Mutating a minibinder against a DUF4332 domain-containing protein

The target is a DUF4332 domain-containing protein from Bacteroidota.

Target sequence: MTGKTTIQEVLLFPQMKPENVQKKDSAERYTEIGVPTEWVEPLQKLGYDMVDKLKGLNPNKLHQDLCGYNKKNKLGLANPTKEMVEQWCLDPWD

Starting minibinder: SPFILEAVKERAIEMARENPEVFYMIRNLYRYLKRNERSLSFEGARRELDRLYLEYSRKLPQYAEAYEREYRKMIPLLRRLFARMQNQ

Predicted starting complex, target first:
Amino acid sequence: MTGKTTIQEVLLFPQMKPENVQKKDSAERYTEIGVPTEWVEPLQKLGYDMVDKLKGLNPNKLHQDLCGYNKKNKLGLANPTKEMVEQWCLDPWD
Amino acid sequence: SPFILEAVKERAIEMARENPEVFYMIRNLYRYLKRNERSLSFEGARRELDRLYLEYSRKLPQYAEAYEREYRKMIPLLRRLFARMQNQ
Repeated sequence: MTGKTTIQEVLLFPQMKPENVQKKDSAERYTEIGVPTEWVEPLQKLGYDMVDKLKGLNPNKLHQDLCGYNKKNKLGLANPTKEMVEQWCLDPWD
Repeated sequence: SPFILEAVKERAIEMARENPEVFYMIRNLYRYLKRNERSLSFEGARRELDRLYLEYSRKLPQYAEAYEREYRKMIPLLRRLFARMQNQ
């Protein structure tokens, strides 16, 4: 039981190793707003690693980027419709 | 009534997990109910559900069967919620 994570120890020894873990929303956060599971990773790889980043995007541009990602990476997915992507860009509860 | 909004939101979240495409129809019903919170009625909610069902079945016909299944489940749910509201 060796714990060395007290705030006092951190302050006394300057941090030479910043926290580099990228934080991203879980897949459930996306599927809860109607994003199919297969599109979660593509969205995150395109830079939308938090579901809130989808709000207010231009859905035509996002649709183009997703279709391009699908083709470029040879995912073999059925492209989403523009109507589906429009729904992903809405605030779901507003 | 806040319990009607909460129940429809919970149903939408549940549908998003089972059928994300169906989420769109129920979520937009929630948005209608929230915009009309001061004048809620079963007749208004039913009319909007009908409109959404027809709209989404036309716009996304590949999911029409899923929309019909959820539409049929929502009618008795809405009827119960609005009956409960009138008894409160």

Every structure, gain and loss described here is a computational estimate rather than a measurement.

Does E6→D/I13→K/A16→G/R47→D make the starting design a better binder?

Result: Yes, it is predicted to, and this variant becomes the baseline. On the binder's first helix, I13 touched only target W93, whereas K13 also reaches target E32, whose negative charge plausibly suits lysine. Binder G16 gives up alanine's contact with that glutamate, while positions 6 and 47 make no lasting contact. Elsewhere, binder R17 meets target E28 and binder R31 hydrogen-bonds to the backbone of target P92, though binder P20 and Y56 lose interactions. No single mutation can take the credit yet.

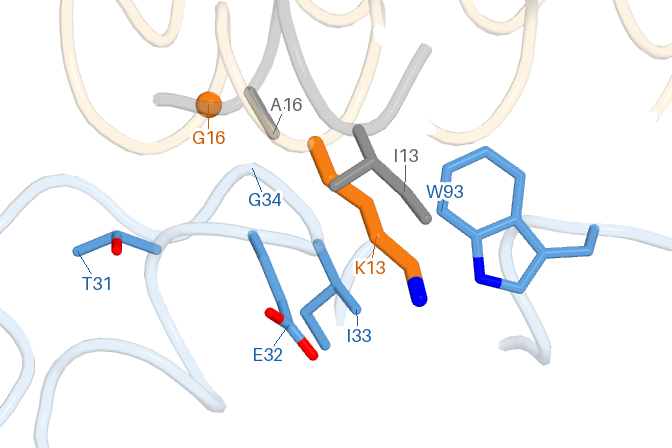
I13→K/A16→G near target T31, E32 and W93, with old side chains gray, new ones orange and target residues blue. Here and below, any dashes link polar atoms that lie close in one sampled model; only those that persist from model to model count as bonds in the text.

Does Y24→F/R31→N compromise binding relative to the baseline?

Result: Yes, predicted binding suffers, so the baseline stays. Both positions lie on the binder's second helix. Lacking tyrosine's hydroxyl, F24 still touches the target but loses the hydrogen bonds to its W88 and G34 backbone. The shorter N31 loses arginine's bonds to the target backbone at D91, P92 and D94. Either loss could explain the decline.

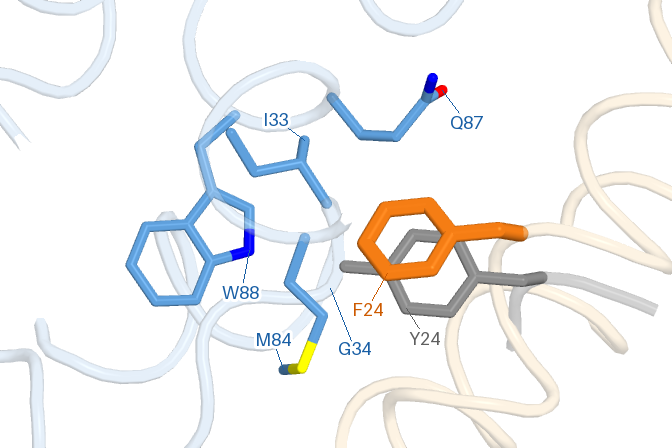
Y24→F near target G34, M84, Q87 and W88.

In which direction, if any, does E14→A/L33→I move binding?

Result: Upward. Modelled binding improves, and both mutations join the baseline. Neither binder position, on the first and second helices respectively, holds a target contact before or after, so the contacts do not explain the gain.

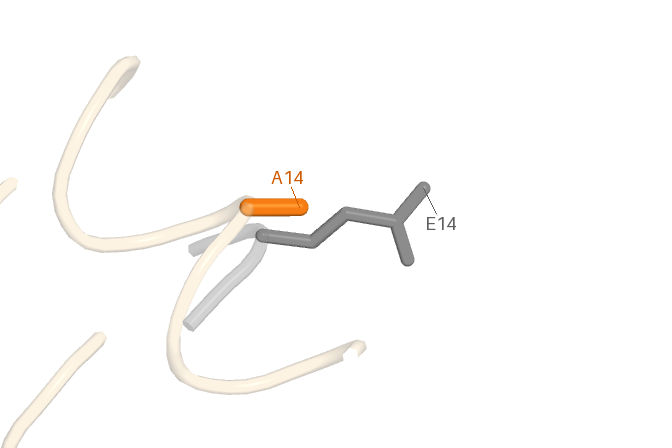
E14→A, with no target residue close enough to draw.

Does the K13→I variant lose or gain affinity relative to the baseline?

Result: It loses a great deal of predicted affinity, and lysine stays. Isoleucine still lies against target E32 and W93, but binder R31 loses its bond to the backbone of target P92. This reversal isolates an earlier mutation and suggests that a positive charge beside the target's glutamate matters more than contact alone.

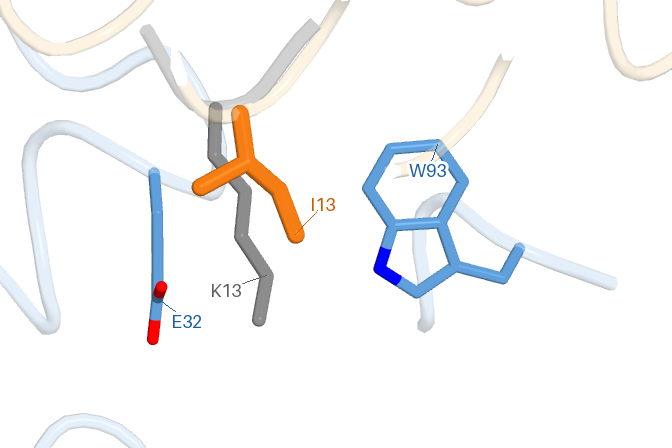
K13→I beside target E32 and W93.

Does R17→V/R35→A make the baseline a better binder?

Result: No, it is predicted to make a far worse one and is dropped. On the binder's first helix, R17 formed a salt bridge with target E28, which valine cannot make; binder R35 only grazed target D94. The salt bridge seems the likelier loss, but the variant cannot be placed reliably on the target.

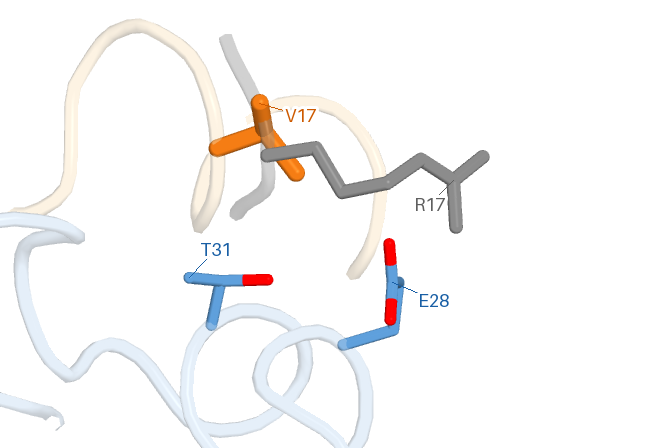
R17→V near target E28 and T31.

Does R17→Q/E21→D/Y30→H/R35→N compromise binding?

Result: Yes, severely in the prediction, and the baseline stands. Glutamine removes the charge facing target E28, and histidine shrinks the second-helix ring that rested against target W93. Binder positions 21 and 35 had little or no contact. With no dependable bound structure, the blame cannot be divided.

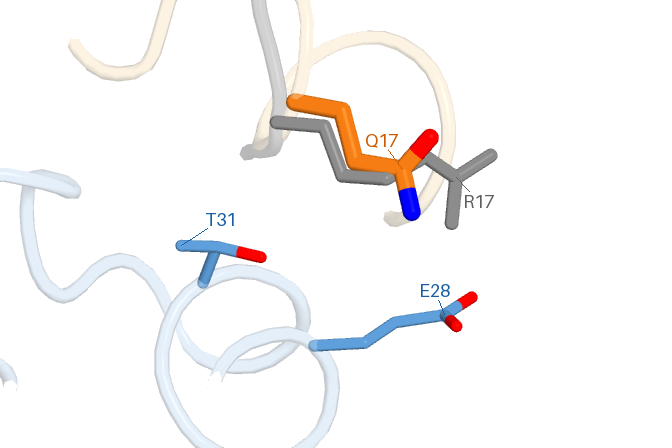
R17→Q near target E28 and T31, with the variant laid onto the earlier design's pose.

Which way, if at all, does binding shift with R17→M/R27→Q?

Result: Downward. Computed binding deteriorates sharply, and neither mutation is kept. Methionine cannot form the salt bridge to target E28. Binder R27, on the second helix, hydrogen-bonded to target Q87 and lay against target P92 and W93, a span that glutamine may be too short to cover. The new contacts are uncertain.

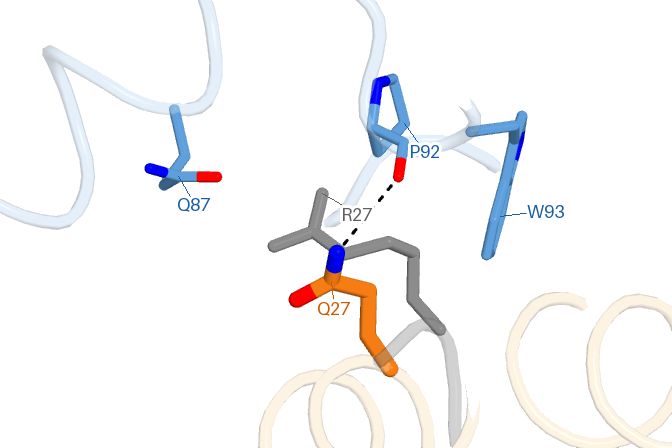
R27→Q near target Q87, P92 and W93.

Can you tell whether K13→H/G16→L loses or gains affinity?

Result: It is expected to lose heavily and is set aside, with no clear binding arrangement. The mostly neutral histidine replaces lysine beside target E32, while leucine adds bulk where glycine just brushed target T31. Either could disturb the fit of the binder's first helix.

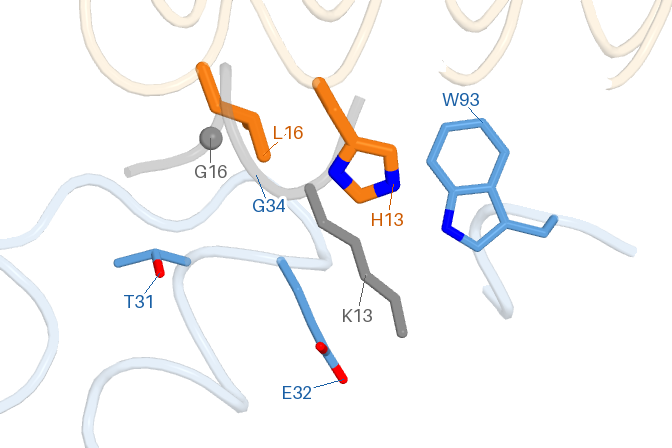
K13→H/G16→L near target T31, E32, G34 and W93.

Does K34→I make this design a better binder?

Result: No, a far worse one by prediction, so lysine is retained. From the binder's second helix, K34 donated a hydrogen bond to the backbone of target W93. Isoleucine has no side-chain donor and hardly reaches that residue, suggesting that the position needs length and a polar tip.

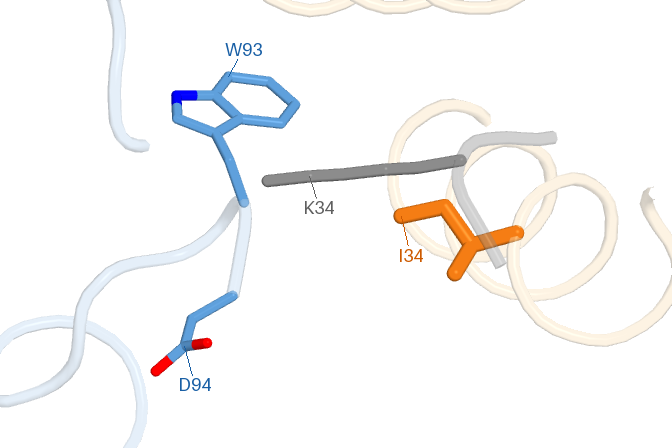
K34→I beside target W93 and D94.

Does R17→Y/Y24→T/R27→W/Y30→E compromise binding relative to the baseline?

Result: Yes, modelled binding falls steeply, and the variant is discarded. The replaced binder residues supplied the salt bridge to target E28, hydrogen bonds to target G34, Q87 and W88, and packing around target W93. Changing so much charge and shape at once probably explains why no trustworthy complex emerges.

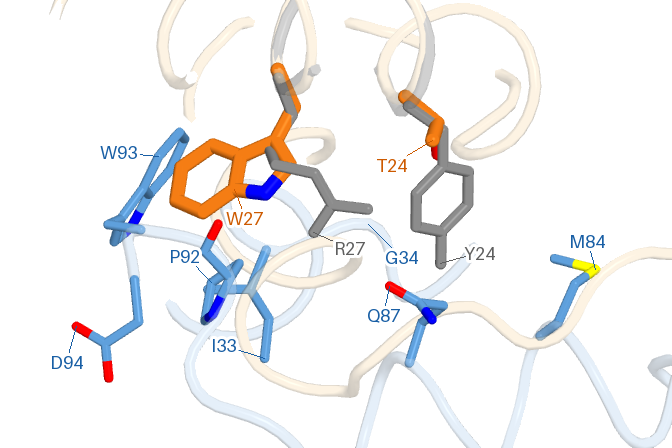
Y24→T/R27→W near target G34, Q87, P92 and W93, with the variant laid onto the earlier design's pose.

For G16→L alone, what is the direction of any change in binding?

Result: Downward, by a large predicted margin, and glycine stays. Even without K13→H, leucine leaves the binder with no convincing placement. Both alanine and glycine were accommodated here, so the space beside target T31 and E32 is probably too tight for a large side chain.

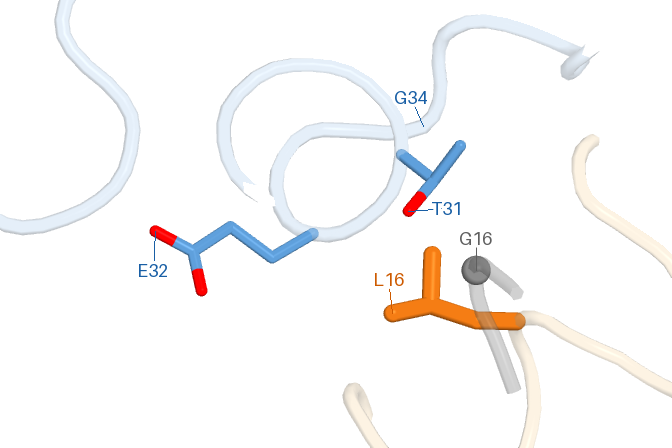
G16→L near target T31, E32 and G34.

Would you expect P20→N/F23→M to lose or gain affinity?

Result: It loses predicted affinity and is not adopted. Early in the binder's second helix, N20 touches target G34 where proline touched target P36, and M23 keeps phenylalanine's contacts with target I33, G34 and W93. Binder R27 and Y30 gain hydrogen bonds to the target backbone, but binder R31 loses those to P92 and D94. Swapping rigid rings for flexible chains may shift how the helix sits.

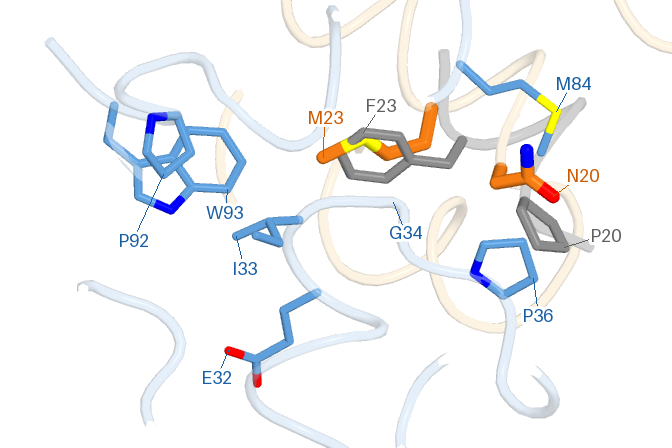
P20→N/F23→M near target I33, G34, P36 and W93.

Does K13→N/F23→M/R27→K/Y30→F make a better binder?

Result: No, the prediction is for a far worse one, leaving the baseline unchanged. All the replaced binder residues touched target W93, and the variant's own contacts cannot be established. Several swaps look conservative, but together they may loosen the packing around that tryptophan, while asparagine removes the charge beside target E32.

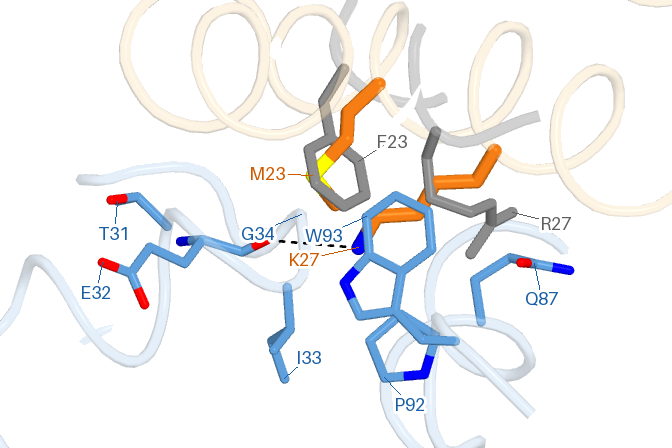
F23→M/R27→K near target I33, G34, Q87 and W93.

Does K9→F/F23→L/R27→W/R31→K compromise binding?

Result: Yes, computed binding is much weaker, and nothing carries forward. Binder K9, on the first helix, joined F23 and R27 around target W93. Lysine at binder position 31 also offers fewer donors than arginine for the target backbone. No reliable structure shows which change matters most.

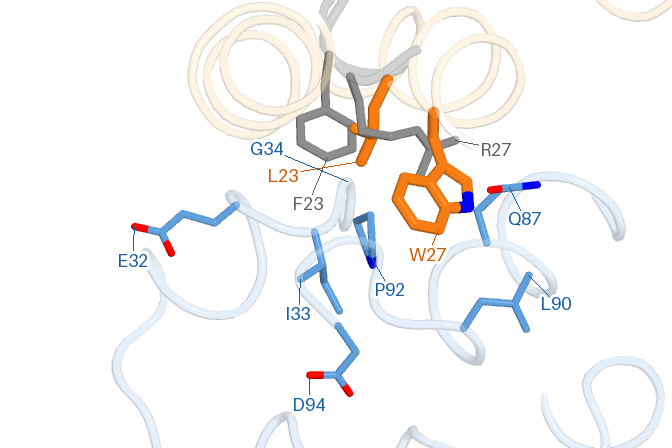
F23→L/R27→W near target I33, G34, Q87 and P92.

In which direction, if any, does F23→L alone move binding?

Result: Downward. Predicted binding deteriorates greatly, so phenylalanine remains. Leucine keeps contact with target I33 and G34 but misses target W93, and binder R31 loses its bond to target P92. New contacts from binder P20, Y24 and R27 do not compensate. Methionine, in a variant that fell less, still reached the tryptophan, which suggests that this reach matters.

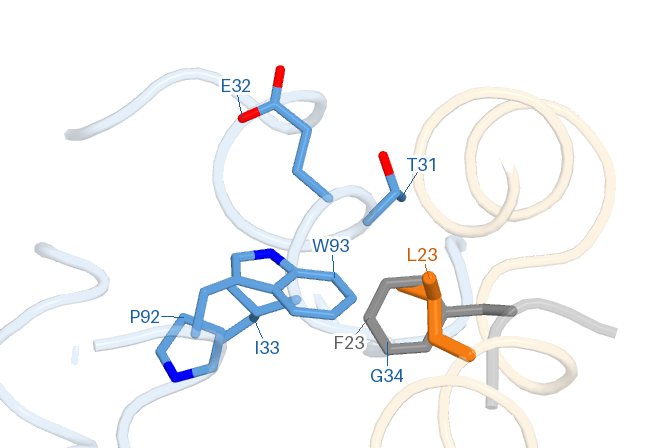
F23→L near target I33, G34 and W93.

Does V22→L lose or gain affinity relative to the baseline?

Result: It gains a great deal of predicted affinity and becomes the baseline. Neither side chain at this second-helix position has a lasting target contact. However, binder R17 now also meets target E32, and binder P20 adds target T31 and G34, although binder Y24 loses its bond to target W88. The larger leucine may adjust the binder's own packing and so reposition its neighbours.

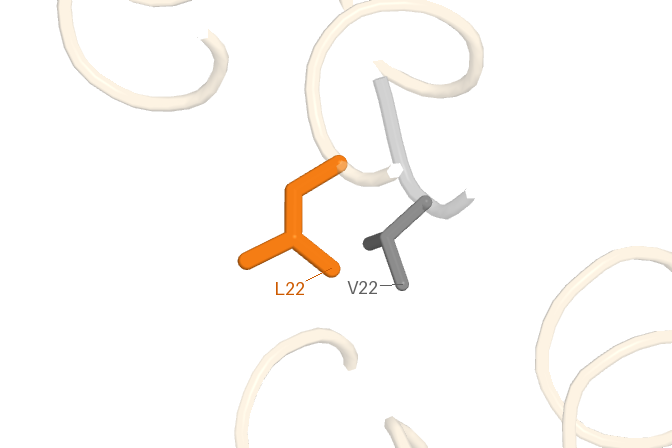
V22→L, with no target residue close enough to draw.

The best design overall carries E6→D/I13→K/E14→A/A16→G/V22→L/L33→I/R47→D. It is predicted to bind far better than the start, with a confidently modelled interface.

Final sequence: SPFILDAVKERAKAMGRENPELFYMIRNLYRYIKRNERSLSFEGARDELDRLYLEYSRKLPQYAEAYEREYRKMIPLLRRLFARMQNQ

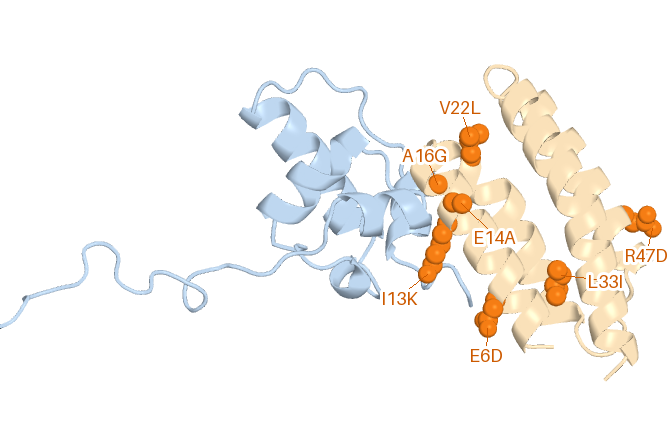
The final complex, with the target pale blue, the binder pale orange and side chains that differ from the start as orange spheres.

The predictions favor a binder that surrounds target W93, here with K9, A12, K13, F23, R27 and Y30, with phenylalanine preferred at position 23. They favor positive side chains at binder positions 13 and 17, facing the target's acidic E28 and E32, both of which form salt bridges with R17 in the best design. Nearby, binder position 16 should stay small, and P20 fits against the target's G34–P36 loop. Hydrogen-bond donors complete the interface: binder Y24 to the backbone of target G34, binder R27 to target Q87, and binder R31 and K34 to the target backbone from D91 to D94.

The clearest things to avoid in the binder are bulk at position 16, isoleucine in place of K13 or K34, and leucine at position 23. The preferences for R17, P20, Y24, R27, Y30 and R31 are less certain, since these changed only alongside other residues. The predictions also favor some modest changes outside the contact surface, most clearly leucine at binder position 22.